The target is a DUF1987 domain-containing protein from Cryomorphaceae.

Target sequence: MEPLIRQNTKSTPYVHLDVTSKTYVIGGRSIPIDAELFYKPILNWLDRFSESQPKGRLQFCFRFDFFNIASSKRVLFILYRLLELRKEGWVVSVLWMYEKNDFDMLEIGQDYSYMIEELPFIFEEFDIEKLKVERFLKLG

Starting minibinder sequence: MTIKELLEKYGNAFKVARRLIRLSKGKELTDEELKEVKEKFIKRYKITDPEELKAIETIIEFYKADPAGFKKSFKESFQ

Co-folded model of the target and the binder:
Amino acid sequence: MEPLIRQNTKSTPYVHLDVTSKTYVIGGRSIPIDAELFYKPILNWLDRFSESQPKGRLQFCFRFDFFNIASSKRVLFILYRLLELRKEGWVVSVLWMYEKNDFDMLEIGQDYSYMIEELPFIFEEFDIEKLKVERFLKLG
Amino acid sequence: MTIKELLEKYGNAFKVARRLIRLSKGKELTDEELKEVKEKFIKRYKITDPEELKAIETIIEFYKADPAGFKKSFKESFQ
Repeated sequence: MEPLIRQNTKSTPYVHLDVTSKTYVIGGRSIPIDAELFYKPILNWLDRFSESQPKGRLQFCFRFDFFNIASSKRVLFILYRLLELRKEGWVVSVLWMYEKNDFDMLEIGQDYSYMIEELPFIFEEFDIEKLKVERFLKLG
Repeated sequence: MTIKELLEKYGNAFKVARRLIRLSKGKELTDEELKEVKEKFIKRYKITDPEELKAIETIIEFYKADPAGFKKSFKESFQ
């Protein structure tokens, strides 16, 4: 299965969906001009994943510093798709990451977790400066 | 306007609905608590558009009309 990898921009998040590395991450800033168009390949990727992969484990990581209203609805659609995978027999969890002292982002993740109680959420703080160094070293 | 149409058109109504579901777990929110949620969102997101403000009020009225069923109505809007 071909990975879906996108570099972040000032207005769109980083995306890394790759079965070989077992990496399923969306992160950064999400204020796309057309949120439906931006997120559609991610939802389509999850469809192909469900059709092509044996049942197993999937931890989907959200690592946003910010996302706008239009992106909020797309995030909900991803979470609903993840719940469908869980109902089909995958062992699915969400890793909702938030920056230190970003209590607003933590609350947003908590809101989603209470809307979708059947889908386990794990909350983890990250240090954006440490993450930038780690990504630089991996790319370098 | 249906709850589905409201949530599709007005992002701040979506955000308020999402928060109401979490805050109302295990209890029915009072009018004062609902007012506090509205005021917090208006202040935090600096909401000034009259249509967005009306949408927030309308989503709160949907909650008040059926507090026990609000979460189900929200989820059905995205099926």

All structures and binding effects described here are computed, and none has been measured.

The first candidate carries R22K. In the starting design, which is the initial baseline, Arg22 of binder helix 2 lies against target Gln110, Asp111 and Tyr114 and forms a salt bridge with Asp111. The candidate ranks far lower, and no reliable binding arrangement is obtained. Lysine keeps the positive charge, so the site probably also depends on arginine's reach and its flat guanidinium group, which can donate hydrogen bonds in several directions.

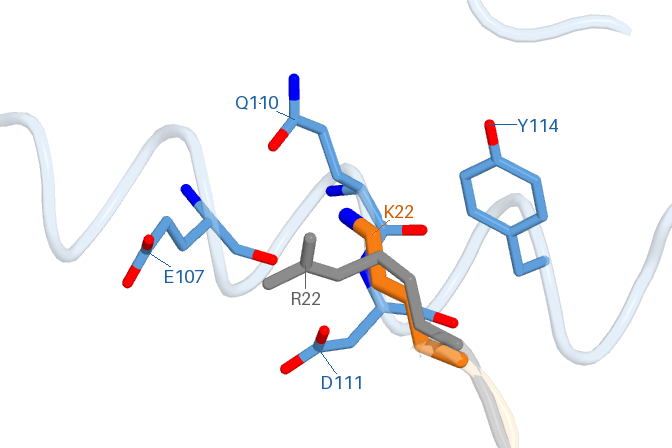
R22K overlaid on the baseline pose near target Glu107, Gln110, Asp111 and Tyr114, with the old side chain in gray, the new one in orange and target residues in blue. Throughout, dashed lines are the polar contacts of just the one model drawn; a bond that most other predictions lack is treated as absent in the text.

The next candidate combines E8Y/R22E. Glu8, in binder helix 1, hydrogen-bonds through its backbone to target Lys73, while Arg22 pairs with target Asp111. Together the edits are predicted to destabilize the complex severely, and the binder's placement becomes uncertain. A glutamate facing Asp111 would turn attraction into repulsion, although its effect cannot be separated from that of the tyrosine.

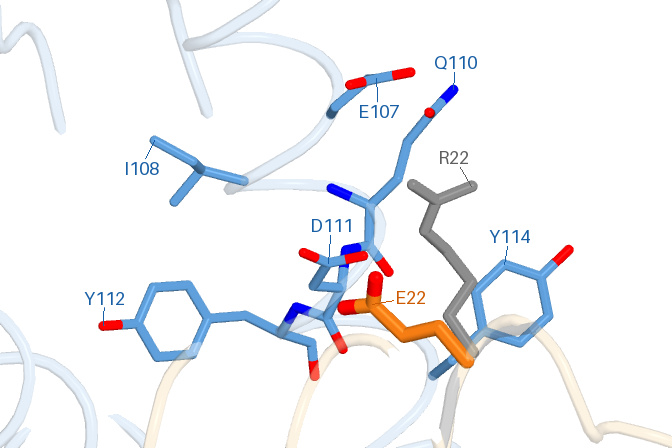
R22E overlaid on the baseline pose, with target residues including Glu107, Asp111 and Tyr114.

R44P replaces an arginine in binder helix 3 that rests against target Asp104 and forms a salt bridge with it. This candidate ranks lower and has no dependable docked structure. Proline cannot reproduce the arginine's contact and lacks the backbone NH that a helix normally uses, so local distortion may add to the loss.

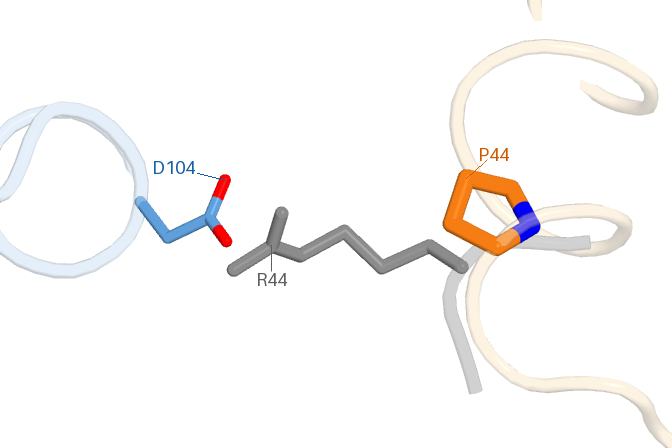
R44P beside target Asp104.

R18Y/R22F makes two positions in binder helix 2 aromatic. Arg18 touches target Asp111, Tyr112 and Met115 and hydrogen-bonds to Tyr112, and Arg22 spans target Gln110, Asp111 and Tyr114. The pair ranks well below the baseline, with the interface left unresolved. Loss of the Arg22 salt bridge is a plausible cause, but neither edit is tested alone.

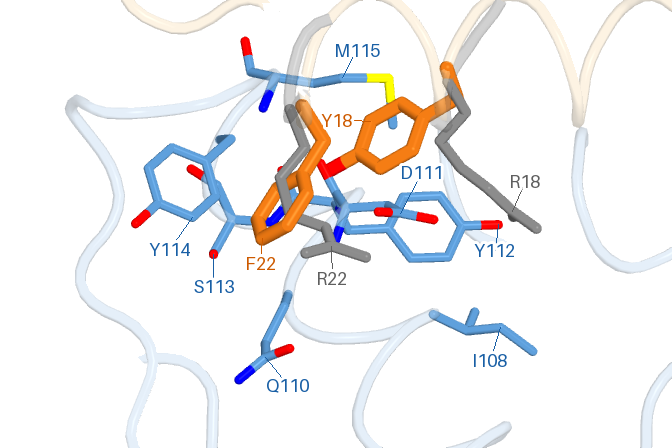
R18Y/R22F overlaid on the baseline pose, with target residues including Asp111, Tyr112, Tyr114 and Met115.

R19F changes another arginine in binder helix 2, one that contacts target Glu107 and Asp111 and forms salt bridges with both. A large destabilization of the complex is predicted, and the model settles on no clear binding mode. Phenylalanine offers nothing to these carboxylates and may shield them from water without compensation.

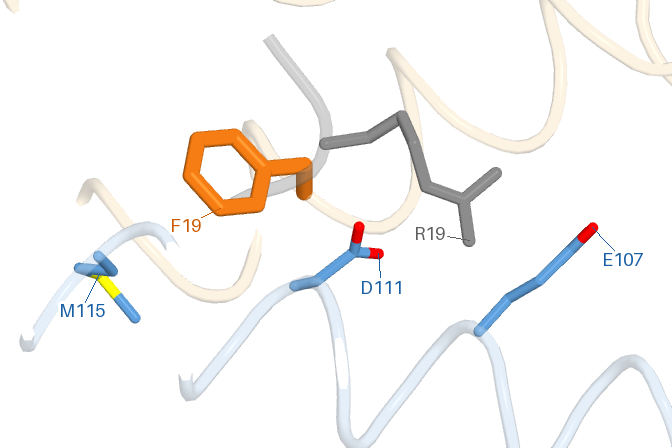
R19F near target Glu107, Asp111 and Met115.

In I21F, the edited residue is an isoleucine of binder helix 2 that sits against target Met115. The candidate ranks lower, and its position on the target is uncertain. Both side chains are hydrophobic, which suggests a problem of shape: the larger, rigid ring may not fit the space that isoleucine occupies.

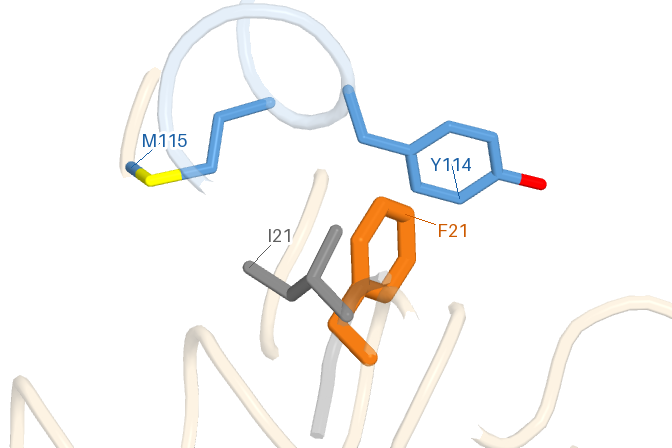
I21F beside target Tyr114 and Met115.

R19Y returns to the binder arginine that bridges target Glu107 and Asp111. The edit is predicted to destabilize the complex, though less severely than R19F, and again yields no trustworthy arrangement. Tyrosine's hydroxyl can donate a hydrogen bond, but neither aromatic residue supplies the positive charge that this acidic patch appears to favor.

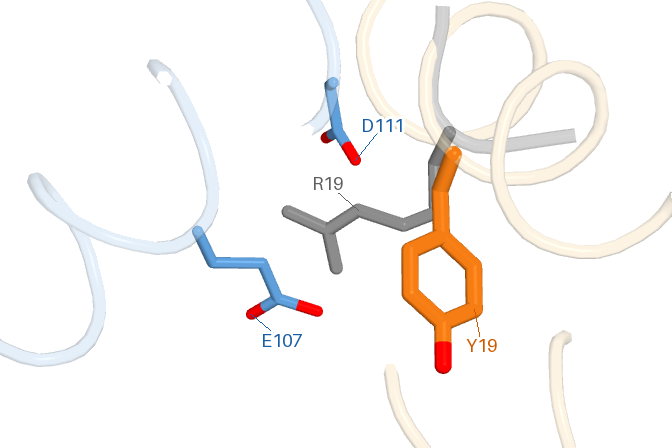
R19Y beside target Glu107 and Asp111.

E8D/F74L alters two separate parts of the binder. Glu8 has its backbone hydrogen bond to target Lys73, and Phe74, in helix 5, contacts target Leu76 and Met115. This candidate ranks higher and becomes the baseline. Asp8 keeps the backbone bond and adds a salt bridge to Lys73, whereas Leu74 makes no persistent target contact. Elsewhere, binder Ile21 gains contact with target Tyr114, binder Arg22 gains a salt bridge to target Glu107, and binder Phe78 trades target Phe77 for Met115. The shorter acid may align better with Lys73, and the smaller leucine may let the helices settle differently, but the gain belongs to the pair.

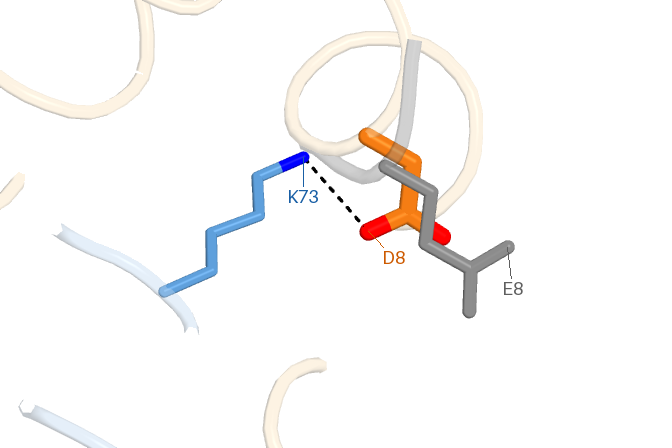
E8D beside target Lys73.

F78L shrinks a residue of binder helix 5 that now touches target Leu76, Tyr80 and Met115. The ranking is essentially unchanged, and the baseline keeps Phe78. Of those partners, leucine retains only Leu76. A hydrophobic contact there may be sufficient, with the ring's wider coverage adding little in this design.

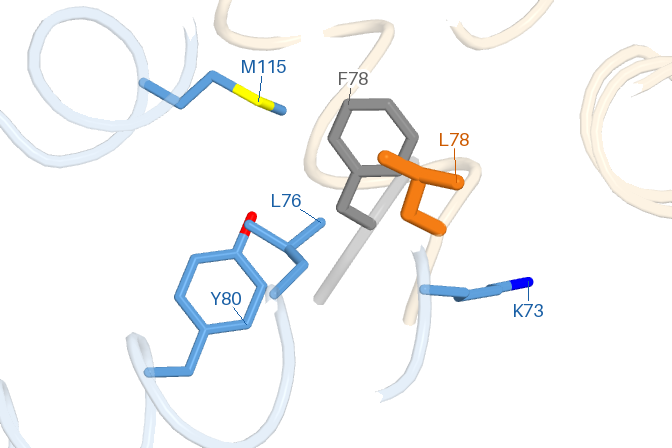
F78L among target Lys73, Leu76, Tyr80 and Met115.

R22H edits the binder arginine that now forms salt bridges with target Glu107 and Asp111 while contacting Gln110 and Tyr114. The prediction is a strongly destabilized complex, with no well-defined placement of the binder. Histidine is shorter and mostly uncharged at neutral pH. Taken with R22K, this suggests that the position needs arginine's charge and geometry together.

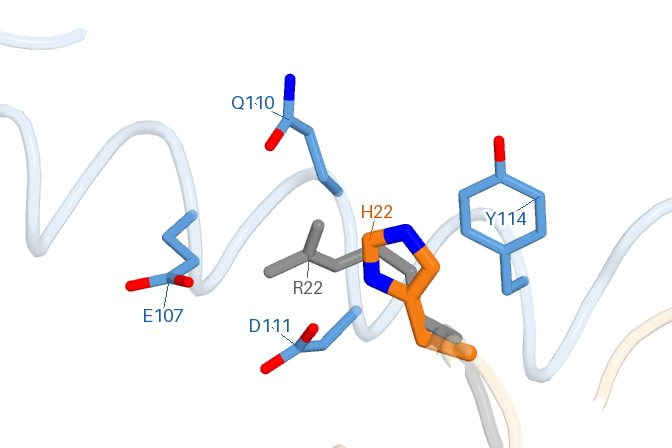
R22H near target Glu107, Gln110, Asp111 and Tyr114.

With R18I, the binder gives up the arginine that contacts target Asp111, Tyr112 and Met115 and hydrogen-bonds to Tyr112. The candidate ranks about level with the baseline and is not carried forward. Isoleucine touches the same residues without the hydrogen bond, so this position seems to contribute mainly through packing. Changes elsewhere may offset one another. Binder Asn12, Phe14 and Lys15 gain contacts with target Ile69, Lys73 and Ser72, respectively, while binder Ile21 loses target Met115, binder Lys25 loses its salt bridge to target Glu117, and binder Lys71 loses its hydrogen bond to the target Tyr114 backbone.

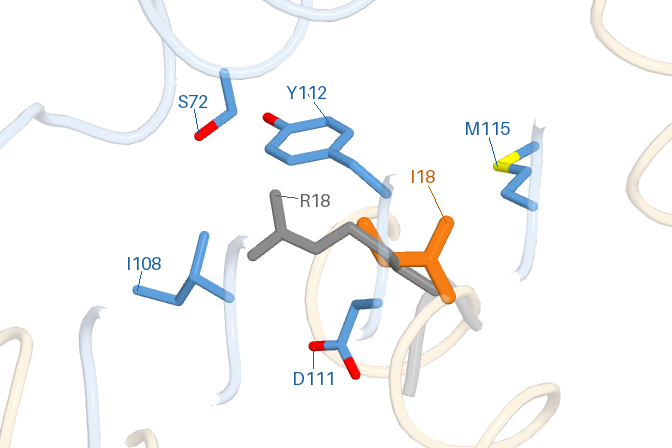
R18I among target Ser72, Ile108, Asp111, Tyr112 and Met115.

R19F/R44K removes the binder arginines that pair with target Glu107 and Asp111 (Arg19) and with target Asp104 (Arg44). It ranks far lower, and its contacts cannot be assigned reliably. R19F alone produced a large drop in the starting design and could account for this one, so the result says little about the lysine.

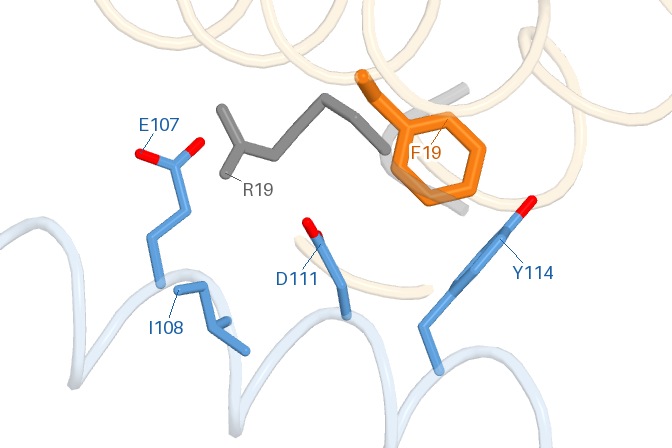
R19F near target Glu107, Ile108, Asp111 and Tyr114.

D8K/A13G changes binder Asp8, which holds target Lys73 by a salt bridge and a backbone hydrogen bond, and binder Ala13, a helix 2 residue with no lasting target contact. The combination is predicted to destabilize the complex greatly, leaving the binding mode undetermined. Lysine would bring a like charge toward Lys73, and glycine tends to loosen helices. Either or both could be responsible.

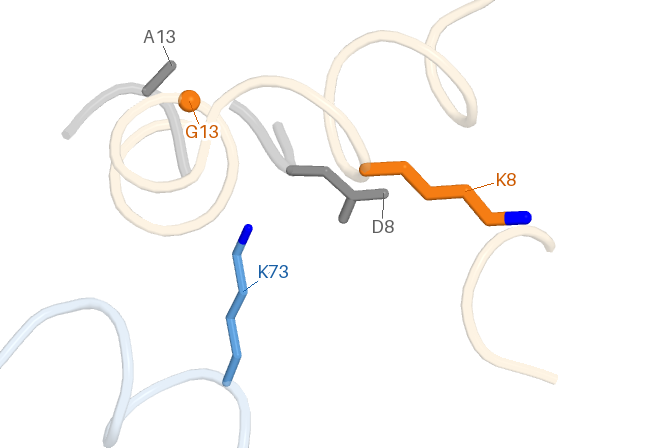
The D8K/A13G candidate, shown with target Lys73.

G11Q/F78Y enlarges Gly11 of binder helix 2, which only grazes target Ile69, and adds a hydroxyl to binder Phe78, which lies against target Leu76, Tyr80 and Met115. The candidate falls far down the ranking, with no credible docked arrangement. Glutamine may crowd a close approach to the target, or the hydroxyl may be poorly accommodated among nonpolar groups. The pair does not distinguish these possibilities.

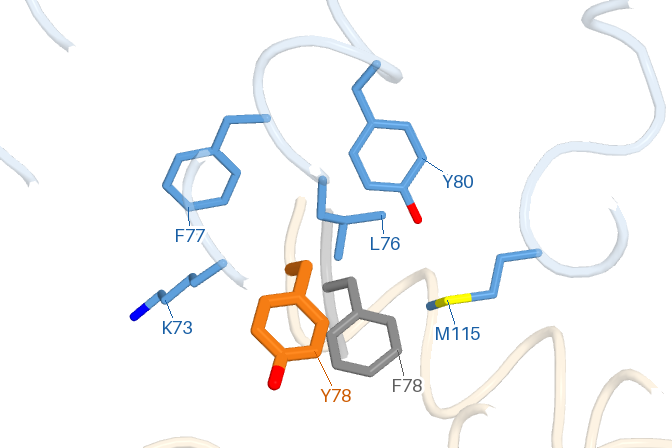
F78Y among target Lys73, Leu76, Phe77, Tyr80 and Met115.

V16L edits a residue of binder helix 2 that has no stable contact with the target. The edit is predicted to stabilize the complex and joins E8D/F74L in the baseline. Leu16 also stays clear of the target, but other contacts shift. Binder Arg22 now lies against target Glu107, binder Arg44 adds a salt bridge to that glutamate, and binder Tyr45 hydrogen-bonds to target Asp104. Binder Arg18 loses its contact with target Asp111 and its hydrogen bond to Tyr112, and binder Ile21 loses target Met115. The benefit is probably indirect: leucine favors a helix more than valine does and may adjust the binder's internal packing.

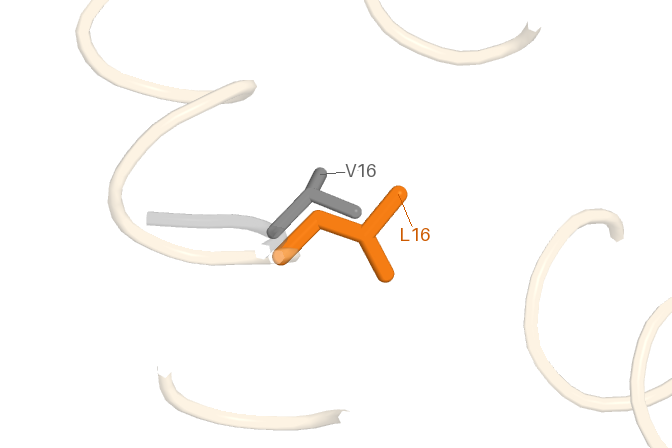
V16L, with no target residue close enough to be drawn.

R44K, now on its own, replaces the binder arginine that forms salt bridges with target Asp104 and Glu107. It ranks lower, and Arg44 stays. Lysine preserves the salt bridges, so the contacts do not explain the drop. Arginine's broader hydrogen-bonding group may engage the carboxylates better.

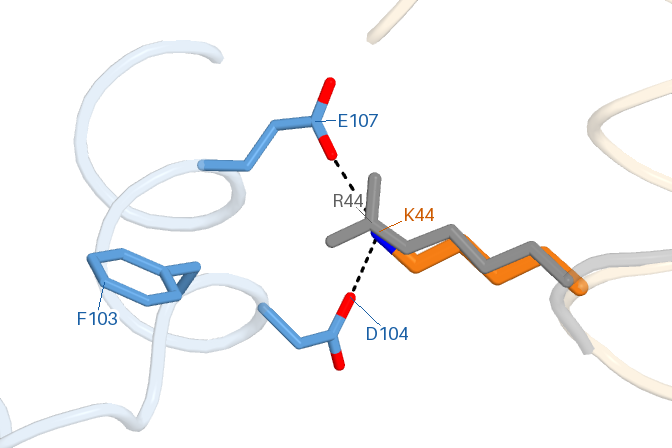
R44K near target Phe103, Asp104 and Glu107.

K75R changes a lysine in binder helix 5 that makes only glancing contact with target Tyr80 and Met115. This candidate ranks higher and becomes the baseline. Arg75 forms a salt bridge with target Glu118, lies against target Met115 and hydrogen-bonds to its backbone, and uses its own backbone to hydrogen-bond to target Tyr80. Binder Ile21 regains target Met115, binder Phe78 regains target Phe77, and binder Gln79 meets target Tyr80. The longer side chain probably reaches polar partners that lysine could not engage, securing the end of the binder.

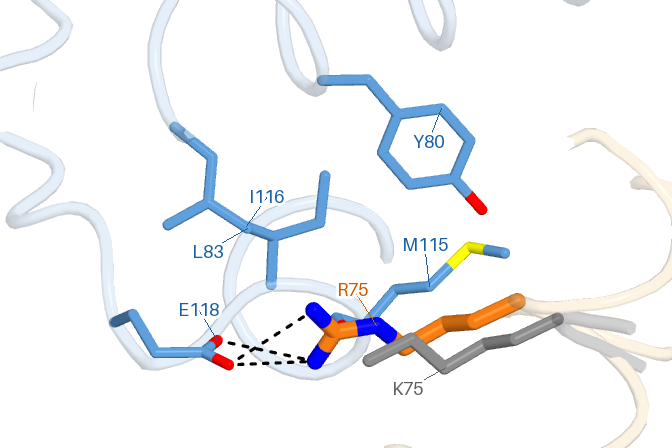
K75R among target Tyr80, Leu83, Met115, Ile116 and Glu118.

The best design overall carries E8D/V16L/F74L/K75R. It ranks far higher than the starting design, and its interface is predicted with confidence.

Final sequence: MTIKELLDKYGNAFKLARRLIRLSKGKELTDEELKEVKEKFIKRYKITDPEELKAIETIIEFYKADPAGFKKSLRESFQ

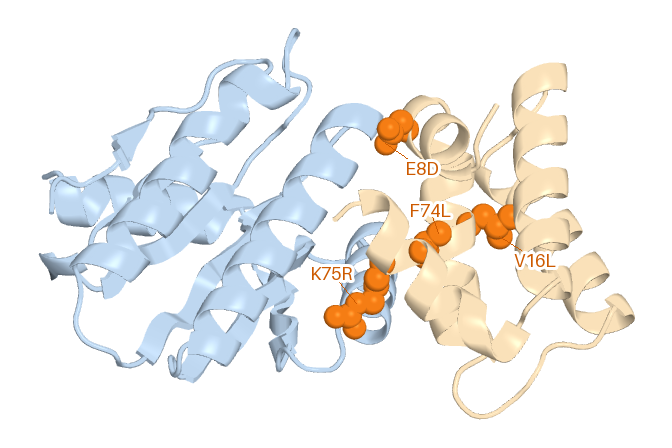
The final complex, with the target in pale blue, the binder in pale orange and the side chains that differ from the start as orange spheres.

The predictions favor a binder that meets the target's acidic residues with arginine. Binder Arg19 and Arg22 engage target Glu107 and Asp111, binder Arg44 engages target Asp104 and Glu107, and binder Arg75 reaches target Glu118. Lysine ranks below arginine at positions 22, 44 and 75, so charge alone appears insufficient. Binder Lys25 and Lys71 pair with target Glu117, and binder Asp8 complements target Lys73, although none of these is tested in isolation.

Beside the charged contacts, the modelled interface uses hydrophobic packing around target Leu76, Tyr80, Tyr114 and Met115. Binder position 21 prefers isoleucine to phenylalanine, position 78 accepts phenylalanine or leucine, and position 18 accepts arginine or isoleucine. Away from the interface, leucine is favored over valine at binder position 16. The predictions argue against replacing Arg22, placing aromatic residues at position 19, putting a bulky ring at position 21 or introducing proline at position 44. Lysine at position 8, glutamine at 11, glycine at 13 and tyrosine at 78 also warrant caution, though each appears only within a lower-ranking pair.